Client: The target is threonine dehydratase from Bacillales, possibly just one domain of it: MEFSLCSFDGALPVEVTIDEDNGRYMIRKSDTSGEFFNSPFELIAWVKAHFQEDDFCDPQEFKAMISQLSEYENAS

The starting nanobody, numbered sequentially, is: QVQLQESGGGSVQPGGSLTLSCAASGYTSDNTRYGWFRQAPGKENEGVAAIIVATGTTTYADSVKGRFTISRDNAKDTVYLRMNSLKPEDTAIYYCASWESYIFRPGLEFYWGQGTQVTVSS

Co-folded model of the target and the binder:
């Protein structure tokens, strides 16, 4: 599961990755810095705590990402 | 492919106004977004405003809300940034950008213009 979103924080997209096959849970922010997590739940908690709809260029894509992450969290 | 060319930059005093234009050529679809980004000397690039072609929905960075307005003329394929109440902090090179975004697609790629300088000084 991967997302790429336009953010007002920089020219590069925000990349969100949940790769269960490789155990890779990461966020690449607009400044190219990364957040790495030990589980998808830690990543999802981080996203909900640190990202706001107003940070992103297309609020509907942000909402769709949050919905997909919440569905993933509930199904696990 | 989309090609982008900015114009309308210049020097103004604080409190002044400018309107930037971005001539877009090439393919535009309902998935297309246009936006303005800026880079001040010694600072990282930041987003300013975006417009979604399909809906006309506009979004703004907090630092420019209420002062800047993005719009698009569908007939001329031109995107505008009207900047009011300009501050010295708005001094930057302003870039027009275009992208197509799909919700579940990695590697969002932007097309960029060459940039236009805006200088706000007393």
């Amino acid at each position: 599961m991967e997302f790429s979103l336009c953010s007002f924080d920089g020219a590069l997209p925000v990349e969100v990755t949940i790769d269960e096959d490789n155990g890779r849970y990461m966020i690449r922010k607009s400044d190219t810095s990364g957040e790495f997590f030990n589980s998808p739940f830690e990543l999802i908690a981080w996203v909900k705590a640190h990202f706001q709809e107003d940070d992103f260029c297309d609020p509907q894509e942000f909402k769709a990402m949050i919905s997909q992450l919440s569905e993933y969290e509930n199904a696990s | 492919q989309v090609q982008l060319q900015e114009s309308g930059g210049g020097s103004v005093q604080p409190g002044g106004s400018l309107t930037l234009s971005c001539a877009a050529s090439g393919y535009t679809s309902d998935n297309t977004r246009y936006g303005w980004f800026r880079q001040a000397p010694g600072k990282e690039n930041e987003g300013v405003a975006a417009i979604i072609v399909a809906t006309g929905t506009t979004t703004y960075a907090d630092s420019v809300k209420g002062r800047f307005t993005i719009s698009r003329d569908n007939a001329k394929d031109t995107v505008y940034l009207r900047m009011n109440s300009l501050k010295p902090e708005d001094t930057a090179i302003y870039y027009c950008a275009s992208w197509e975004s799909y919700i579940f697609r990695p590697g969002l790629e932007f097309y960029w213009g060459q940039g236009t300088q805006v200088t706000v000084s007393s």

Consultant: Every structure and outcome here is a model's prediction, untested by experiment.

Client: In the binder's CDR3, Pro106 rests against the target's Glu2. Does P106D compromise recognition?

Consultant: Yes, predicted recognition falls sharply, and no reliable pose emerges. Aspartate probably brings unwelcome negative charge near the target's Glu2 and Glu15. The starting design remains our reference.

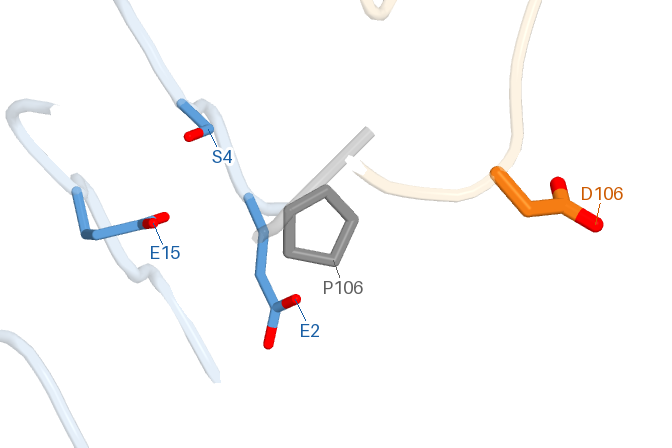
P106D overlaid on the earlier pose near Glu2, Ser4 and Glu15, with the old side chain gray, the new one orange and target residues blue. The close-ups each come from a single predicted structure, whose polar contacts are dashed; the text goes by what most predictions agree on, which may be fewer bonds.

Client: Leu108, also in CDR3, touches the target's Leu5, Cys6 and Pro13, and its backbone hydrogen-bonds to Ser4. Where does L108Y land relative to the reference?

Consultant: Far below it in predicted binding, with no dependable placement. This largely nonpolar patch may lack room for tyrosine's ring.

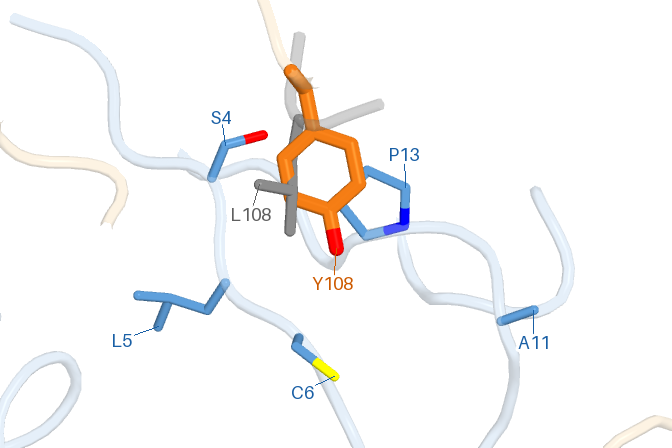
L108Y with the target's Ser4, Leu5, Cys6, Ala11 and Pro13.

Client: Trp99 in CDR3 lies against the target's Cys6 and Cys57. Briefly: W99A and binding?

Consultant: The mutation is predicted to impair it severely, leaving the pose uncertain. A methyl group presumably cannot replace the broad ring that spans those two target loops.

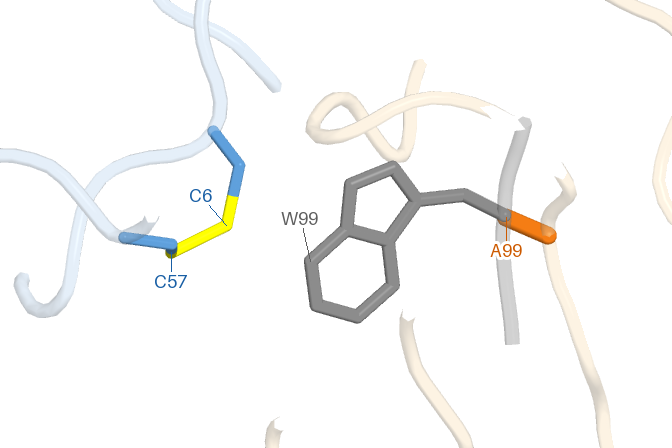
W99A with the target's Cys6 and Cys57.

Client: Back to Leu108, on the target's Leu5, Cys6 and Pro13. I claim L108V and the reference bind about equally. True or false?

Consultant: False; the mutant is predicted to bind far worse, without a convincing pose. Valine is hydrophobic too, but shorter and branched nearer the backbone, so shape seems to matter.

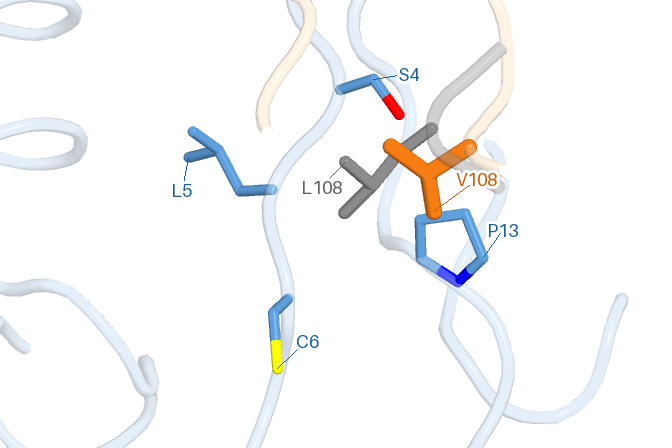
L108V with the target's Ser4, Leu5, Cys6 and Pro13.

Client: Does L108G, removing the side chain from that same patch, compromise recognition?

Consultant: Yes, heavily in the model, which cannot place the mutant with confidence. Glycine offers no side-chain packing and may loosen the backbone that bonds to the target's Ser4. Alongside tyrosine and valine, this suggests a close fit for leucine.

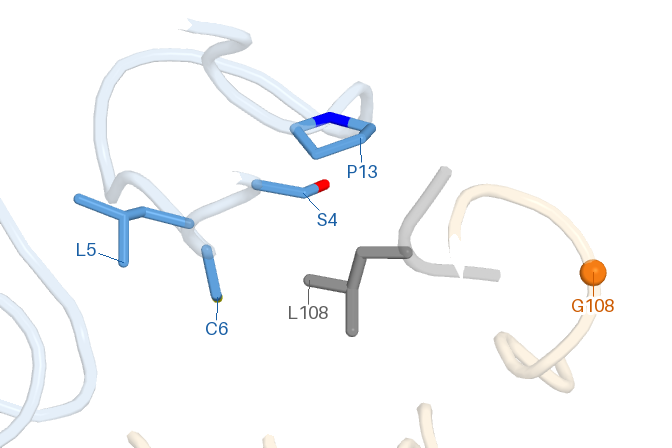
L108G overlaid on the earlier pose, with the target's Ser4, Leu5, Cys6 and Pro13.

Client: Phe104 in CDR3 nestles against the target's Phe3 and Gln68. Where does F104S land?

Consultant: Far below the reference in the predictions, with its pose unresolved. Small, polar serine likely forfeits the aromatic packing between a target strand and helix.

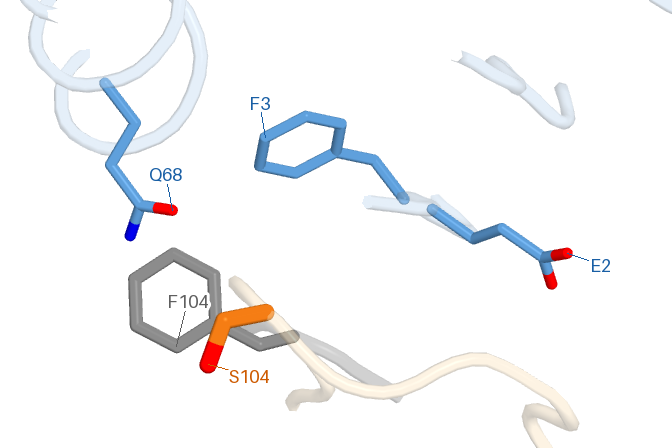
F104S with the target's Glu2, Phe3 and Gln68.

Client: Ser101 in CDR3 hydrogen-bonds to the target's Glu61. What does S101D do to binding?

Consultant: It greatly impairs predicted binding, and no trustworthy pose appears. Serine can donate a hydrogen bond to a carboxylate, whereas aspartate would be expected to repel it.

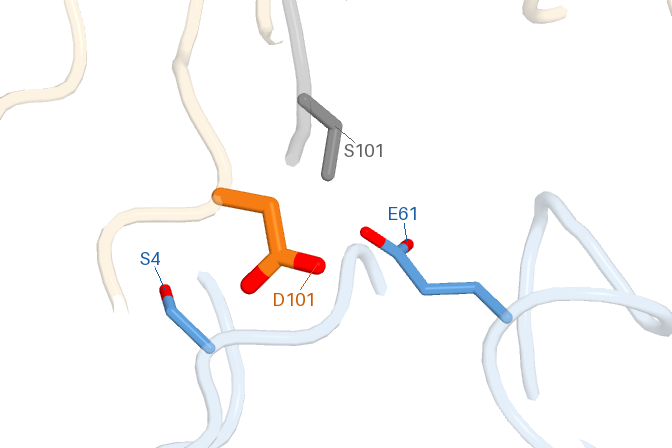
S101D with the target's Ser4 and Glu61.

Client: Thr59 in CDR2 contacts the target's Phe8, Cys57 and Pro59, and hydrogen-bonds to the Cys57 backbone. T59F binds about as well as the reference: true or false?

Consultant: False; its computed binding is much worse, and its placement is unclear. Phenylalanine lacks threonine's hydroxyl and is much bulkier, and either change could be responsible.

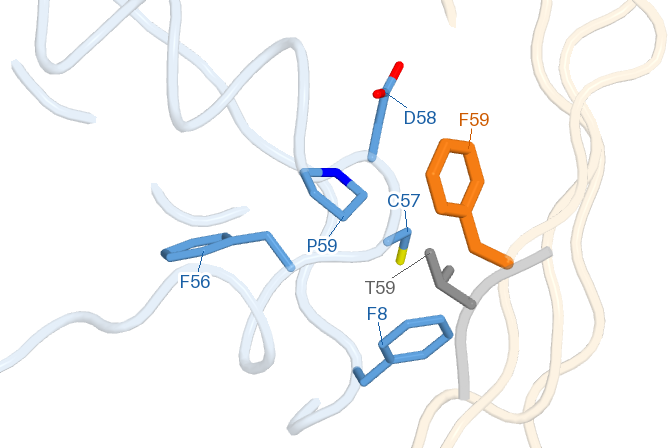
T59F with the target's Phe8, Phe56, Cys57, Asp58 and Pro59.

Client: Arg105 in CDR3 only grazes the target's Glu2, Phe3 and Ser4. Does R105T compromise recognition?

Consultant: Yes, the predicted loss is large, with no reliable pose. Such light contacts don't explain it. Arginine might support the loop's shape or offer favorable charge near an acidic target.

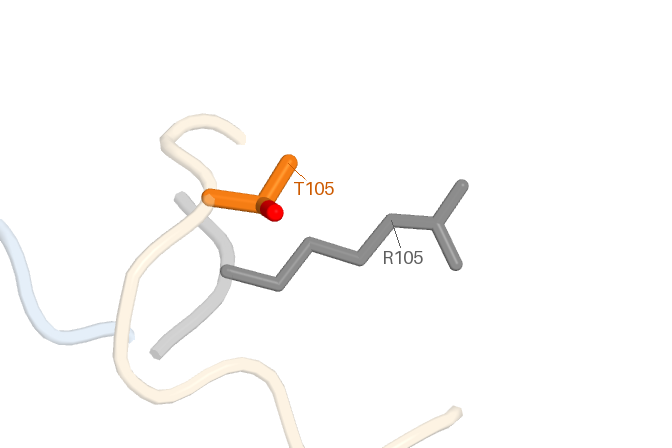
R105T, with no target residue close enough to be drawn.

Client: Arg33 in CDR1 forms salt bridges with the target's Asp58 and Glu61. Where does R33T fall against the reference?

Consultant: Far below it in modelled binding, lacking a credible pose. Threonine is short and neutral, so it presumably leaves both acids without their positive partner.

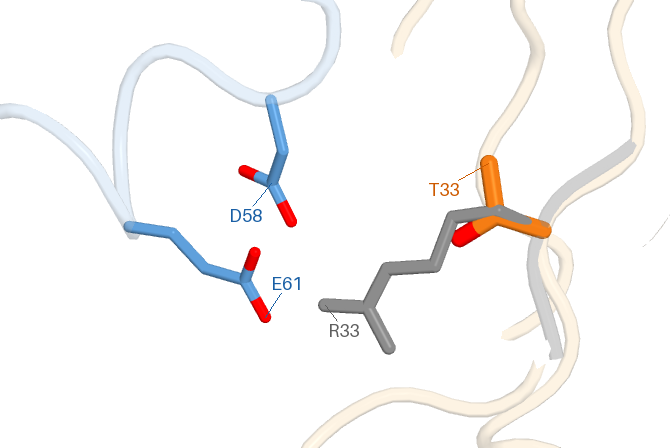
R33T overlaid on the earlier pose, with the target's Asp58 and Glu61.

Client: Returning to Phe104, against the target's Phe3 and Gln68: F104W and binding?

Consultant: Predicted binding is impaired, though less than with serine, and the pose is again uncertain. Keeping an aromatic ring may help, but the larger indole seems to fit less well.

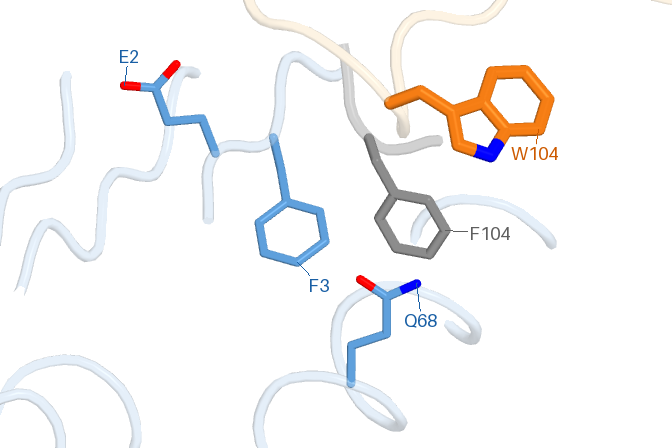
F104W with the target's Glu2, Phe3 and Gln68.

Client: Take Arg105 again, which brushes the target's Glu2, Phe3 and Ser4. I claim R105F matches the reference. True or false?

Consultant: False; it is predicted to bind much worse, with no settled placement. The contacts again give no explanation, though both this mutant and the threonine one give up a positive charge.

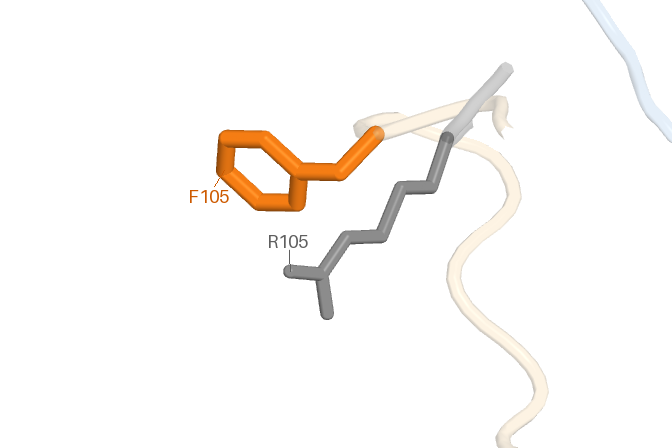
R105F, with no target residue near enough to appear.

Client: Does P106L, replacing the proline that leans on the target's Glu2, compromise recognition?

Consultant: No, predicted recognition improves. Leu106 touches both Glu2 and Glu15. The binder also gains a backbone hydrogen bond from Arg105 to the target's Ser4, and contact between Ala50 and the target's Phe8. Leucine probably lies along the glutamates' carbon stems without aspartate's repulsion, and removing proline may let the loop settle. This mutant becomes the reference.

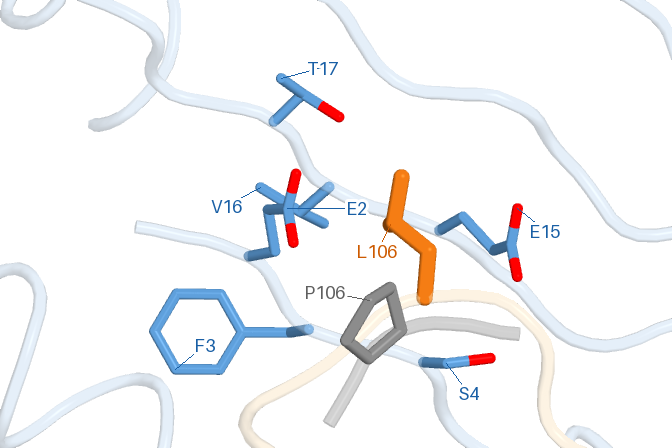
P106L with the target's Glu2, Phe3, Ser4, Glu15, Val16 and Thr17.

Client: In this reference, Phe110 in CDR3 touches the target's Cys6. Where does adding F110Y land?

Consultant: Above the reference in predicted binding. Tyr110 keeps Cys6 and also contacts the target's Ala11, Leu12 and Pro13. The gain likely comes from covering more of that loop, as no hydrogen bond is evident for the hydroxyl. P106L+F110Y is now the reference.

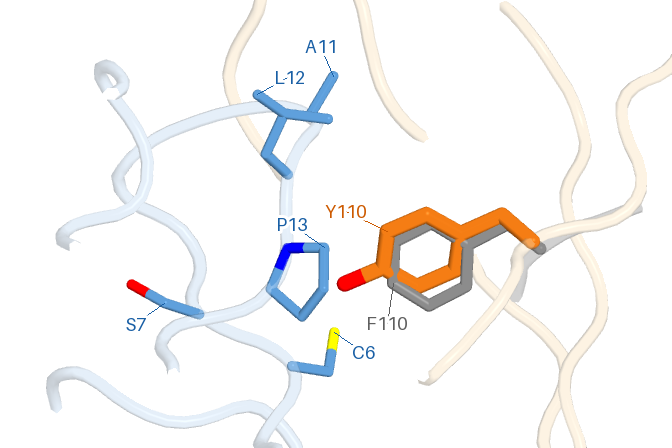
F110Y with the target's Cys6, Ser7, Ala11, Leu12 and Pro13.

Client: Ser101 still hydrogen-bonds to the target's Glu61. What does S101E mean for binding?

Consultant: A severe predicted impairment, with no dependable pose. As with aspartate, an acid facing Glu61 probably trades a hydrogen bond for repulsion.

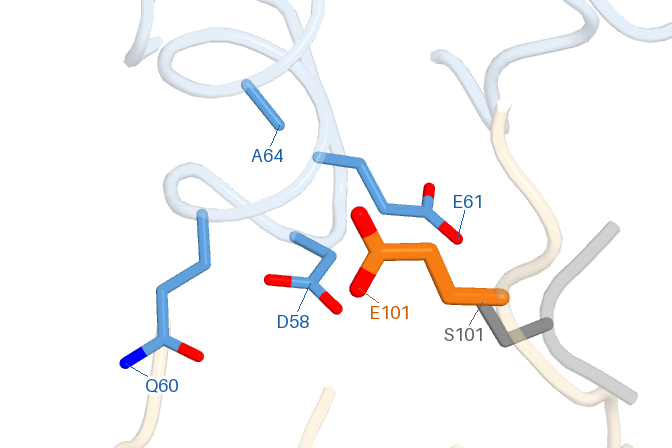
S101E with the target's Asp58, Gln60, Glu61 and Ala64.

Client: S101Q puts a neutral amide in place of that serine bonded to Glu61. It binds about as well as the reference: true or false?

Consultant: False; it is predicted to bind worse, though the drop is smaller than with either acid. Gln101 only skims Glu61, and the hydrogen bond is gone. Charge therefore seems only part of the story, with serine's short reach mattering too.

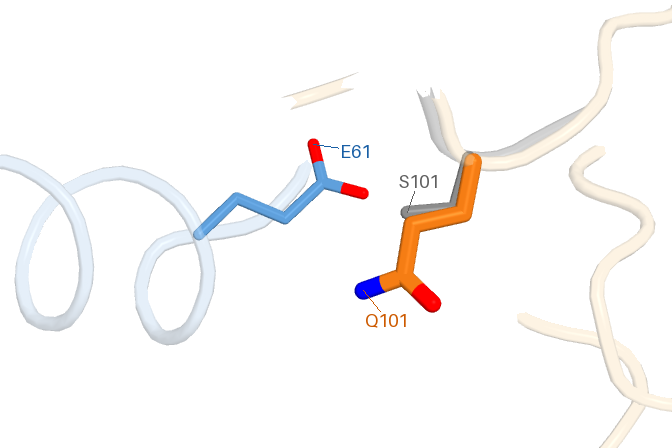
S101Q with the target's Glu61.

Client: Leu106 lies against the target's Glu2 and Glu15. Does L106I compromise recognition?

Consultant: Yes, in the model it does. Ile106 retains only Glu2. The binder also loses backbone hydrogen bonds from Ile103 to the target's Ser4 and from Gly107 to Glu15, plus Tyr110's contact with Ala11. Branching next to the backbone may shift the loop out of alignment.

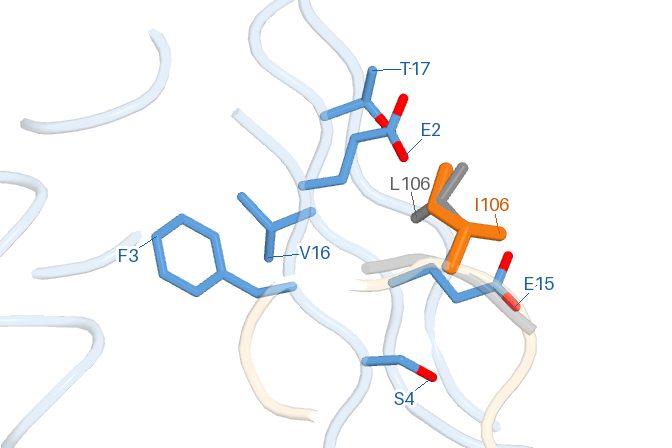
L106I with the target's Glu2, Phe3, Ser4, Glu15, Val16 and Thr17.

Client: Phe104 still sits against the target's Phe3 and Gln68. Where does F104L land?

Consultant: Below the reference in predicted binding. Leu104 makes no lasting target contact. The binder's Tyr102 gains a backbone hydrogen bond to the target's Glu61, but Arg33 loses its salt bridge to that residue, and Ile103 loses both its Glu61 contact and its backbone bond to Ser4. Phenylalanine's ring probably anchors the loop better than any replacement tried.

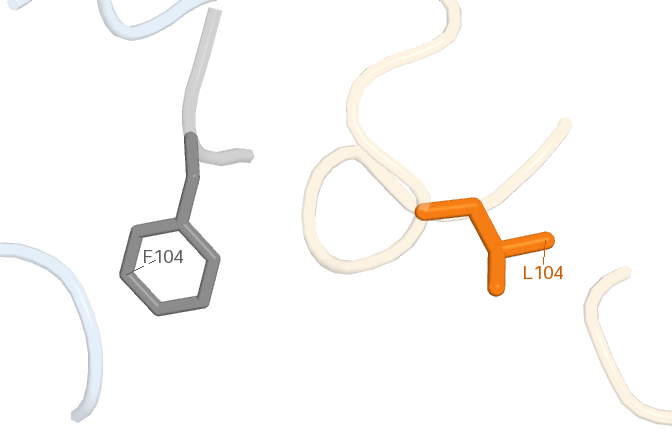
F104L with the earlier binder overlaid on the new pose and no target residue close enough to be drawn.

Client: Which design comes out best overall?

Consultant: P106L+F110Y, predicted to bind far better than the start, although its modelled interface is only moderately confident. Its sequence is: QVQLQESGGGSVQPGGSLTLSCAASGYTSDNTRYGWFRQAPGKENEGVAAIIVATGTTTYADSVKGRFTISRDNAKDTVYLRMNSLKPEDTAIYYCASWESYIFRLGLEYYWGQGTQVTVSS

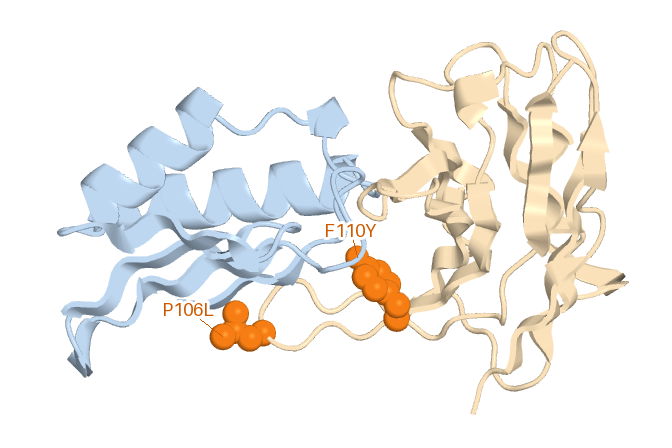
The whole final complex, with the target pale blue, the binder pale orange and the side chains of Leu106 and Tyr110 as orange spheres.

Client: What does this target want from a binder?

Consultant: The predictions favor a CDR3 whose backbone hydrogen-bonds to the target's strands at Glu2, Ser4 and Glu15, supported by well-fitted side chains. On the binder, that means leucines at 106 and 108, phenylalanine at 104 against the target's Phe3 and Gln68, tryptophan at 99 across its Cys6 and Cys57, and tyrosine at 110 along its Ala11 to Pro13 loop.

On the polar side, they favor Arg33 pairing with the target's Asp58 and Glu61, little Ser101 bonding to Glu61, and Thr59 bonding to the Cys57 backbone. Arg105 is also preferred, for unclear reasons. The binder's framework contacts the target's Phe8 and Ala11, but no mutant probes those framework positions.

The predictions disfavor acids at binder positions 101 and 106, bulky rings at 59 and 108, and smaller side chains at 99, 104 and 108. Even conservative swaps, such as isoleucine for Leu106 or tryptophan for Phe104, weaken predicted binding, so shape appears to matter along with hydrophobicity.